A protein surface rich in carboxylates is costly to bind, because each charge that is buried gives up water and needs a new partner. The site on the G-type lysozyme inhibitor from Pseudomonadota considered here poses this problem: its strands mix small, nonpolar and polar side chains, and its loops carry several acidic residues and an arginine. The binder is a 116-residue nanobody. All structures and outcomes below are computed, and none has been tested by experiment.

Target sequence: MKPSAFLCAALLFAGLGSLHAEGVRKAIQFPKGQSSATLAASVVRGETDRYDITANAGQTMTVSISSKEENAAFTIYQPGYKSVVDDGVPTITGPTLAGAGEGEDAMKWEGPLPASGKYLIEVGGTRGSASYKLTVTIK

Starting nanobody: QVQLQESGGGLVQAGGSLRLSCAASGNIRSFRFMGWYRQAPGKEREFVAGILQFGEYYADSVKGRFTISRDNAKNTVYLQMNSLKPEDTAVYYCAAIPYGSLPKYWGQGTQVTVSS

Computed backbone of the complex, before any changes:
Amino acid sequence: MKPSAFLCAALLFAGLGSLHAEGVRKAIQFPKGQSSATLAASVVRGETDRYDITANAGQTMTVSISSKEENAAFTIYQPGYKSVVDDGVPTITGPTLAGAGEGEDAMKWEGPLPASGKYLIEVGGTRGSASYKLTVTIK
Amino acid sequence: QVQLQESGGGLVQAGGSLRLSCAASGNIRSFRFMGWYRQAPGKEREFVAGILQFGEYYADSVKGRFTISRDNAKNTVYLQMNSLKPEDTAVYYCAAIPYGSLPKYWGQGTQVTVSS
């Protein structure tokens, strides 16, 4: 099953040239007939951009991120992750993909998906704010 | 398991500055969260500032005055406190949450007293 295109309300906040105060939340949509998408965004220090994508177990996913100063990285959470707030500190918990876990500062990941469902790709700057391109491929 | 030791507290006049330190056992990058809480007399412990993988968070009452940072070589997290007010008087606690582990670990606290 190809990931379904979601009409994404995140387009209301995708004006990167004018708004950099908060991170974005967006569903990844592939162009018609394609299994890959590339997007460009900026993330402010202390914020993260969050992208979800629905996929099936056994599909191969590739995620890569590039930035001019190599200062953007991602973490990939498996379906079933939770967003919680502990004493005012937002936290995402749950199983990650090996090689794209918390604190690993991954810039590239490829592998078979272990579960079907909605994955979360969390992007942040490793040395302050970052402008980046994120490419996601599912086959 | 996790050992946290705060230092740097003391007495300071309003408008002054202090820098708190928290030395942690293990690699500081192995923590999902490291941060500072405080407890004033007769009040509940409250969040002050925290470091996560991609950045820092601050309570509204300290934004612009306090800065949290870390030094991986010294395995230490710092809280730089500027423009201190009497309302900042409290015991300050370091806290940490390792990756893959709950619950939160706590230091023993360091007293900060801001005189008017």

Numbering is sequential along each chain rather than by an antibody scheme. In the starting model, binder F54 lies against target T48, A73 and G124, and binder F47 and L52 meet target V89. Salt bridges join binder R32 to target E102, binder E56 to target R45, and binder K104 to target D86 and D87. Substitutions are always in the binder. Each step is made on, and compared with, the reference, meaning the best design so far.

## Step 1: R29A+G55D

Introduced into the starting nanobody, R29A+G55D is a large setback for predicted binding. R29 in CDR1 has no steady contact, and G55 in CDR2 only grazes target G46. The variant cannot be placed with confidence. A new carboxylate near target E47 may be unfavorable, but the two substitutions are not separated. Neither is kept.

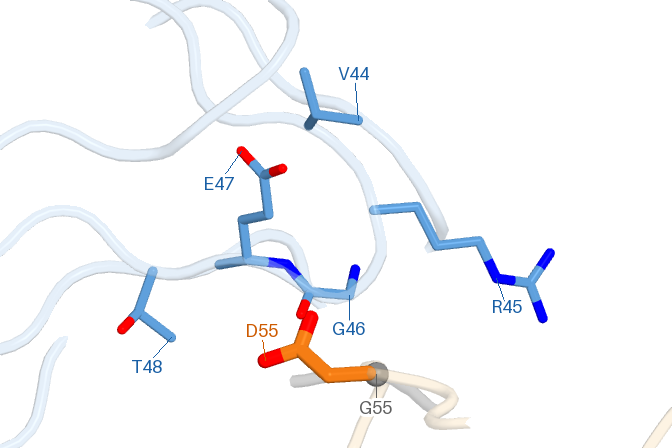
G55D beside target G46, E47 and T48, with the old side chain in gray, the new one in orange and target residues in blue. The close-ups each come from a single predicted structure, whose polar contacts are dashed; the text goes by what most predictions agree on, which may be fewer bonds.

## Step 2: P98L+Y99L

The computed outcome of P98L+Y99L is essentially no change in engagement. Position 98 in CDR3 stays off the target. L99 retains the tyrosine's contact with target E102 but not with G103, suggesting that the aromatic ring is dispensable. Binder Q53 gains a hydrogen bond to target T75, while binder F54 loses one to the target G46 backbone. The reference is unchanged.

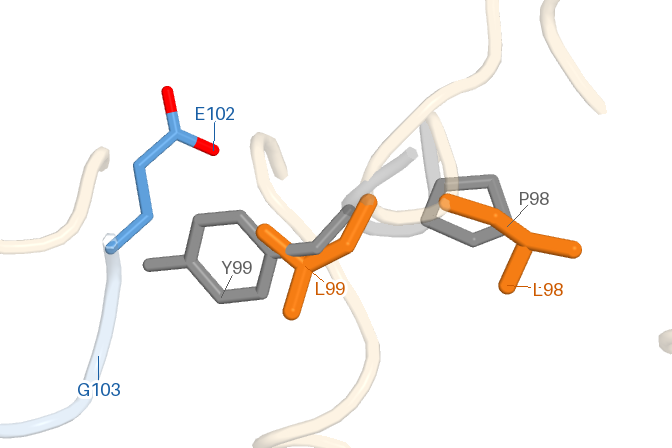
P98L+Y99L, with target E102 and G103.

## Step 3: M34T+G55S

M34T+G55S registers as a predicted gain for binding. Position 34 in CDR1 makes no steady contact before or after, while S55 extends the glycine's light touch on target G46 to A21, E47 and T48. The backbone hydrogen bond with G46 passes from binder F54 to E56. Binder R45 gains a salt bridge to target D87, and binder K104 loses one to D86. A small polar side chain may help seat CDR2, although T34 could contribute indirectly. This design becomes the reference.

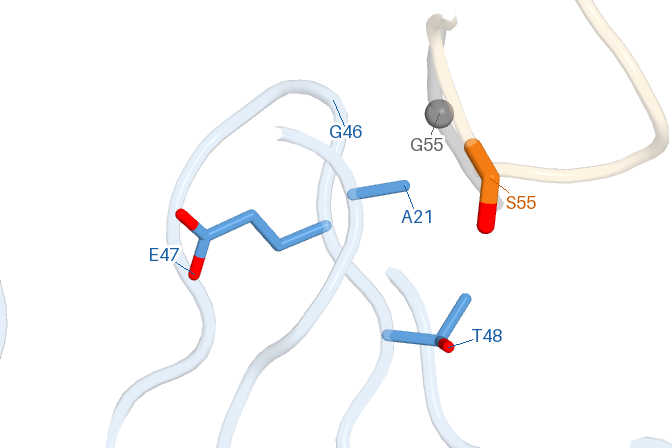
G55S, with target A21, G46, E47 and T48.

## Step 4: E56L+Y99H

According to the structural model, E56L+Y99H decreases binding. L56 in CDR2 preserves the packing and backbone hydrogen bond with target G46 but cannot form the salt bridge to target R45. Binder I68 also loses its hydrogen bond to that arginine. H99 adds hydrogen bonds to target E102, which apparently do not make up for the missing charge pair. The pair is discarded.

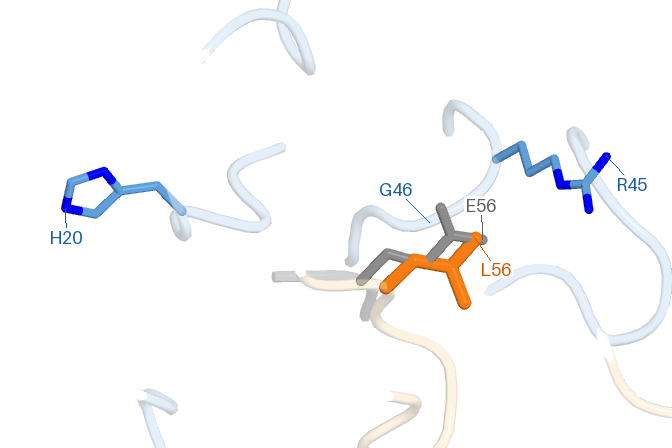
E56L, with target R45 and G46.

## Step 5: L52F+F54E

Following L52F+F54E, the complex shows severely impaired predicted binding. In the reference, these CDR2 residues cover target T91 (L52) and target T48, A73 and G124 (F54). The variant has no reliable pose. Glutamate would bring charge onto a largely nonpolar patch, and phenylalanine may crowd position 52, so either could be responsible. The reference stands.

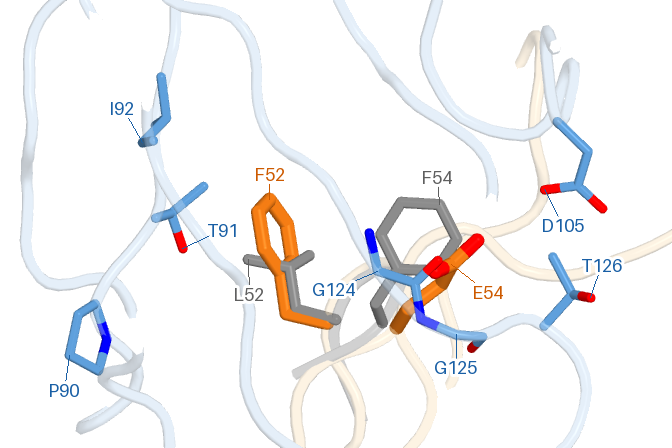
L52F+F54E, with target T91, G124 and neighboring residues.

## Step 6: Q53N+S101T

In this binder, Q53N+S101T is predicted to be neutral. The shorter amide of N53 in CDR2 still hydrogen bonds to target T75 but no longer reaches E102 or G103, which suggests that those two contacts add little. Position 101 in CDR3 has no steady contact as either residue. Neither substitution is carried forward.

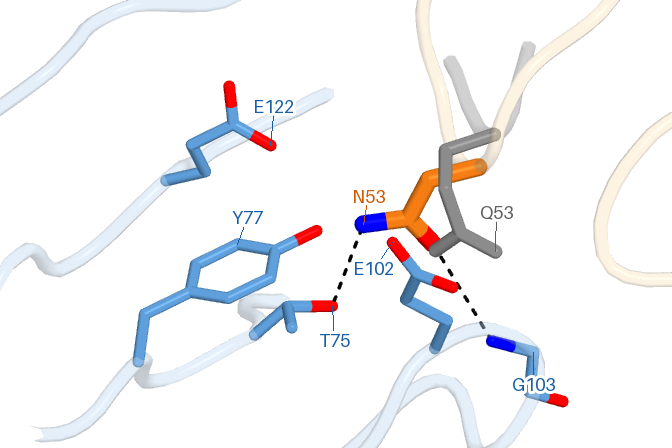
Q53N, with target T75, E102 and G103.

## Step 7: L52P+Y99L

The modelled result of L52P+Y99L is improved engagement. P52 packs against target V89 as well as T91, whereas L99 gives up the tyrosine's contacts with target E102 and G103. Binder R32 and F33 gain contacts with target T93 and T91, respectively, and binder S55 hydrogen bonds to target T48 as F54 leaves it. Since Y99L was part of a neutral pair in step 2, the compact, rigid proline is the likelier contributor. Both enter the reference.

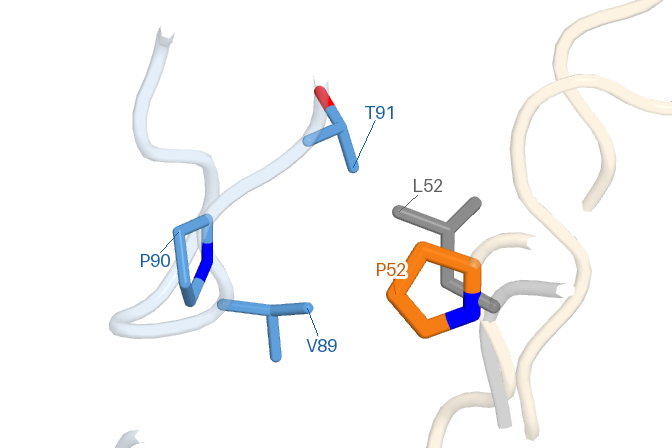
L52P, with target V89, P90 and T91.

## Step 8: F33H+S101Y

F33H+S101Y amounts to little change in predicted binding. H33 in CDR1 loses the phenylalanine's packing on target V89 and T91. Y101 trades the serine's hydrogen bond to target T93 for contacts with target R45 and T126 through G128. The nanobody adopts a different pose, so this says little about either substitution in the original arrangement. The reference is retained.

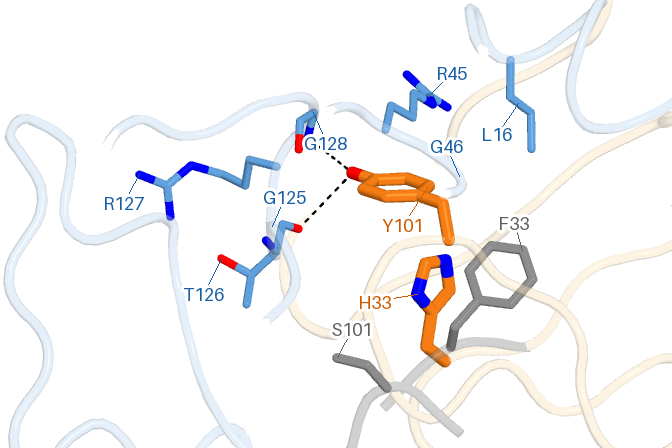
F33H+S101Y, with target R45, T126, R127 and G128.

## Step 9: P52W+E56H

In the model, P52W+E56H sharply decreases binding. The pose changes, and W52 lies against target L16 and G46 instead of V89 and T91. H56 hydrogen bonds to target R45 and T126 but lacks the glutamate's salt bridge. The indole is plausibly too large for the proline's place, with the lost charge adding to the cost. Both are dropped.

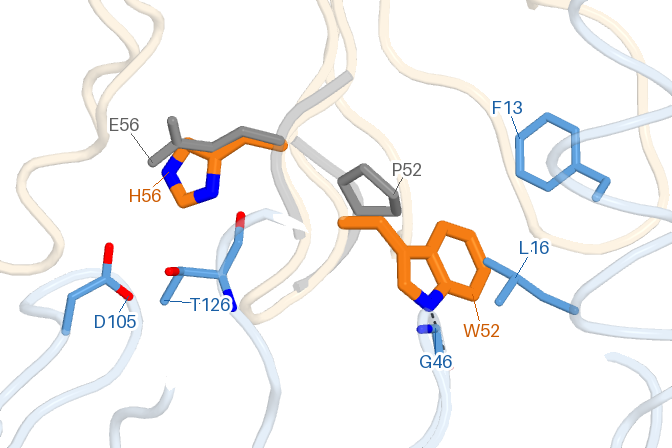
P52W+E56H, with target L16, G46 and T126.

## Step 10: E56K+K104R

With E56K+K104R, the complex shows greatly weakened predicted binding. In the reference, E56 pairs with target R45, and K104 in CDR3 with target D87. No dependable pose emerges for the variant. Arginine conserves the charge at 104, whereas K56 would face a like charge, making that reversal the more probable cause. The reference stays.

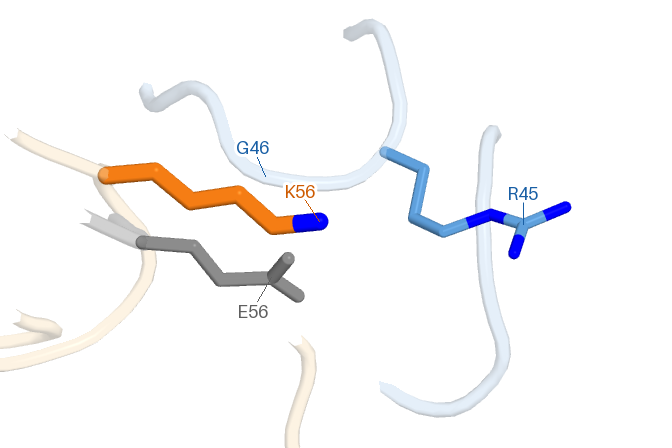
E56K, with target R45 and G46.

## Step 11: Q53Y+F54L

Introduced together, Q53Y+F54L is a setback for computed binding. Y53 exchanges the glutamine's hydrogen bonds to target T75 and G103 for bonds to D105. F54 covers target A73, F74, V123 and G124, but L54 reaches only G124, and binder S55 loses a hydrogen bond to target T48. A flat ring probably covers these small residues and their backbone better than a branched chain does. Neither substitution is kept.

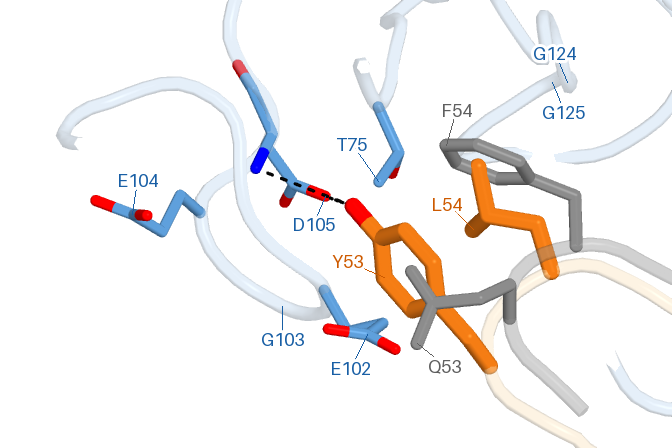
Q53Y+F54L, with target T75, E102, G103, D105 and G124.

## Step 12: F54L+E56Y

The predicted outcome of F54L+E56Y is a large loss of engagement. The pair removes both the ring lying on target A73 and G124 and the carboxylate facing target R45, and the model finds no convincing placement. The loss exceeds that of step 11, which shares F54L, consistent with an added cost at position 56. The reference is unchanged.

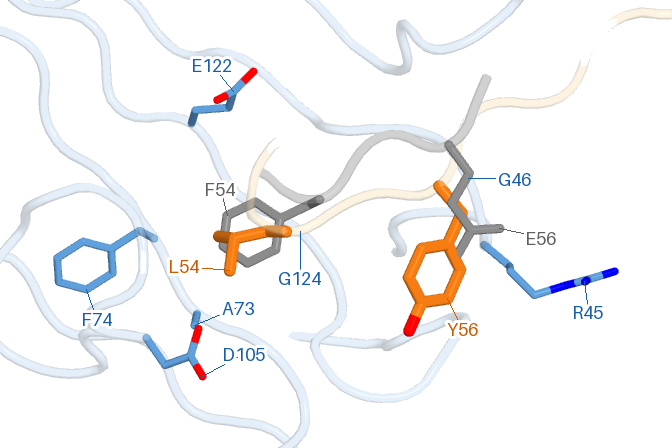
F54L+E56Y, with target R45, G46, A73 and G124.

## Step 13: F31Y+I97L

F31Y+I97L comes out as a gain for predicted binding. F31 in CDR1 and I97 in CDR3 only brush target E102 and D86, respectively, and neither replacement has a steady contact. Framework residue N72 gains packing on target D105, while binder R32 and F33 lose packing on the target's V89 to T93 stretch. These contacts do not explain the gain. The variant becomes the reference.

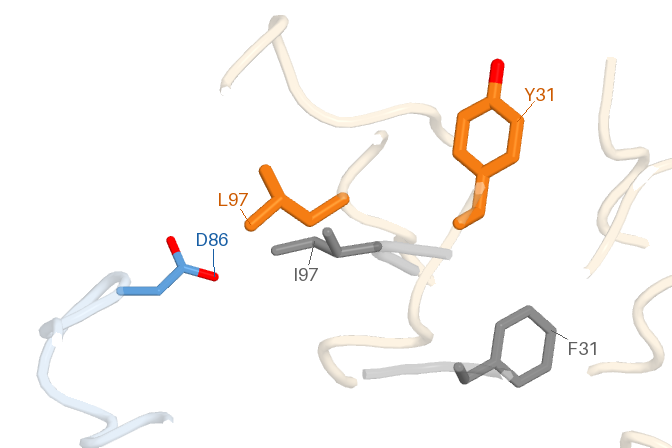
F31Y+I97L, with target D86.

## Step 14: R32L+Y57S

According to the model, R32L+Y57S greatly decreases binding. R32 in CDR1 is by now only in light contact with target T91, T93 and E102, whereas Y57 in CDR2 rests on target V89 and P90. The variant's position is left uncertain. Serine cannot cover that nonpolar pair as a ring does, so Y57S is the stronger suspect. The pair is discarded.

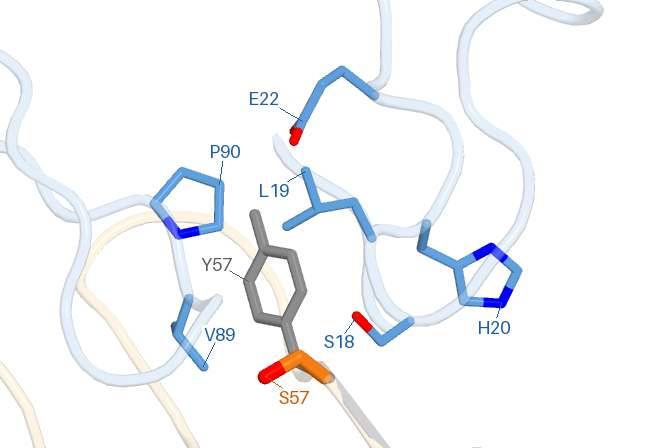
Y57S, with target V89 and P90.

## Step 15: P52K+S55D

Following P52K+S55D, modelled binding is much impaired. K52 only skims target T91 and I92, giving up the proline's packing on V89 and T91. D55 loses the serine's hydrogen bonds to target T48, and although it forms a salt bridge with target R50, it also lies close to the like charge of E122. Both positions seem to prefer compact, uncharged residues. The reference stands.

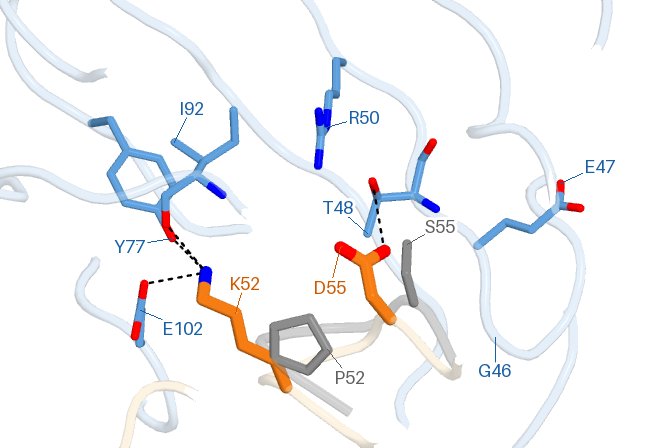
P52K+S55D, with target T48, R50 and I92.

## Step 16: R32I+F33I

Placed in this binder, R32I+F33I is a predicted improvement. I32 packs against target E102, which the arginine only touches lightly, and position 33 has no steady contact before or after. Binder L102 in CDR3 gains packing on target V84 and T93. The isoleucines may let the loops settle closer, and a positive charge at 32 appears unnecessary. Both join the reference.

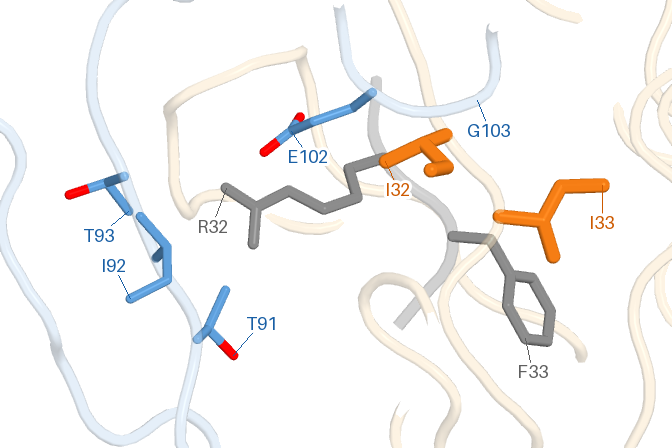
R32I+F33I, with target T91, T93 and E102.

## Step 17: P98L+S101T

The computed result of P98L+S101T is a loss of engagement. Position 98 remains off the target, and T101 loses the serine's slight contact with target T93. Binder S55 loses its backbone hydrogen bond to target T48, while binder F54 gains contact with target F74. Each substitution appeared earlier in a neutral pair, and these small shifts offer no clear explanation. Neither is kept.

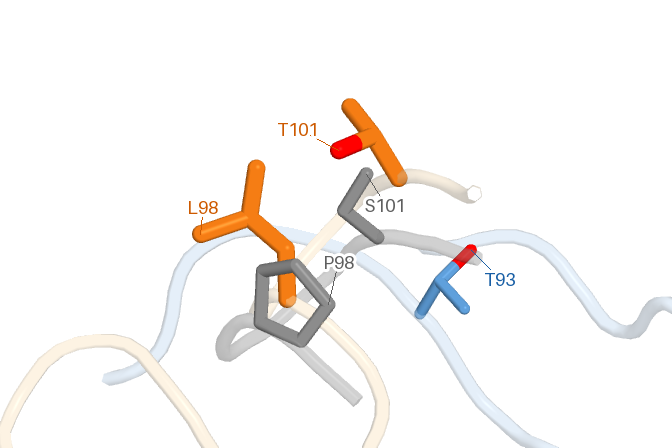
P98L+S101T, with target T93.

## Step 18: I28L+G100S

I28L+G100S proves a large loss for predicted binding. Position 28 in CDR1 has no steady contact in either form. G100 lies lightly against target T93, G94 and E102, but S100 does not, and binder L102 loses its packing on target V84 and T93. A new salt bridge from binder R29 to target E104 does not compensate. Glycine may permit a CDR3 shape that serine disfavors. The reference is retained.

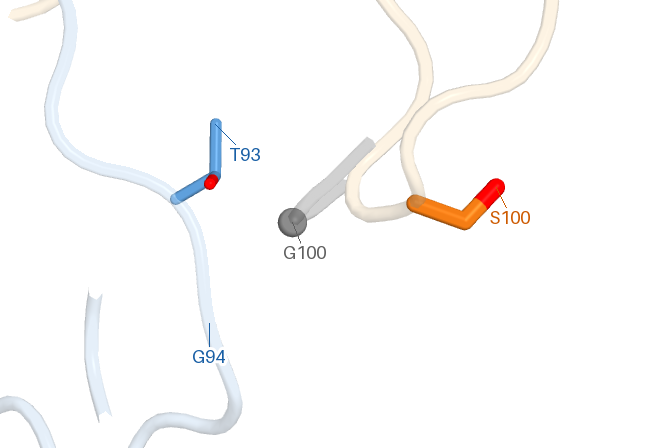
G100S, with target T93 and G94.

## Final design and preferences of the site

The best design is that of step 16, which carries F31Y+R32I+F33I+M34T+L52P+G55S+I97L+Y99L. Its modelled interface is confident, and its predicted binding is far better than that of the start.

Final nanobody: QVQLQESGGGLVQAGGSLRLSCAASGNIRSYIITGWYRQAPGKEREFVAGIPQFSEYYADSVKGRFTISRDNAKNTVYLQMNSLKPEDTAVYYCAALPLGSLPKYWGQGTQVTVSS

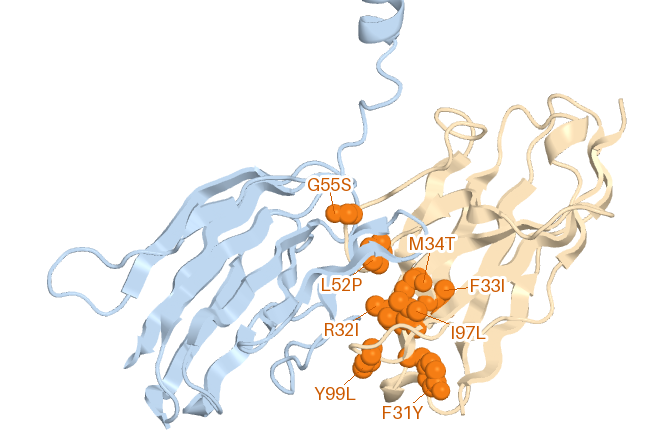
The whole final complex, with the target in pale blue, the binder in pale orange and side chains that differ from the start as orange spheres.

Because substitutions come in pairs, preferences at single positions are inferences. The predictions favor an interface centered on CDR2: a compact proline at 52 against target V89, an amide at 53 for target T75, and an aromatic ring at 54 over target A73, V123 and G124. They also favor a small hydroxyl at 55 for target T48, a carboxylate at 56 for target R45, and a ring at 57 over target V89 and P90.

Around this core, the favored design packs binder I32 against target E102 and binder L102 against target V84, D86 and T93, and keeps glycine at 100. Binder K104 pairs with target D86 and D87. Framework residues Y37, F47 and N72, never varied, meet target D87, V89 and D105, respectively.

The predictions argue against large or charged residues at 52, aspartate at 55, loss of the rings at 54 and 57, and any of the tested replacements for E56. On this acidic surface, they favor keeping the well-placed charge pairs and surrounding them with close, uncharged packing.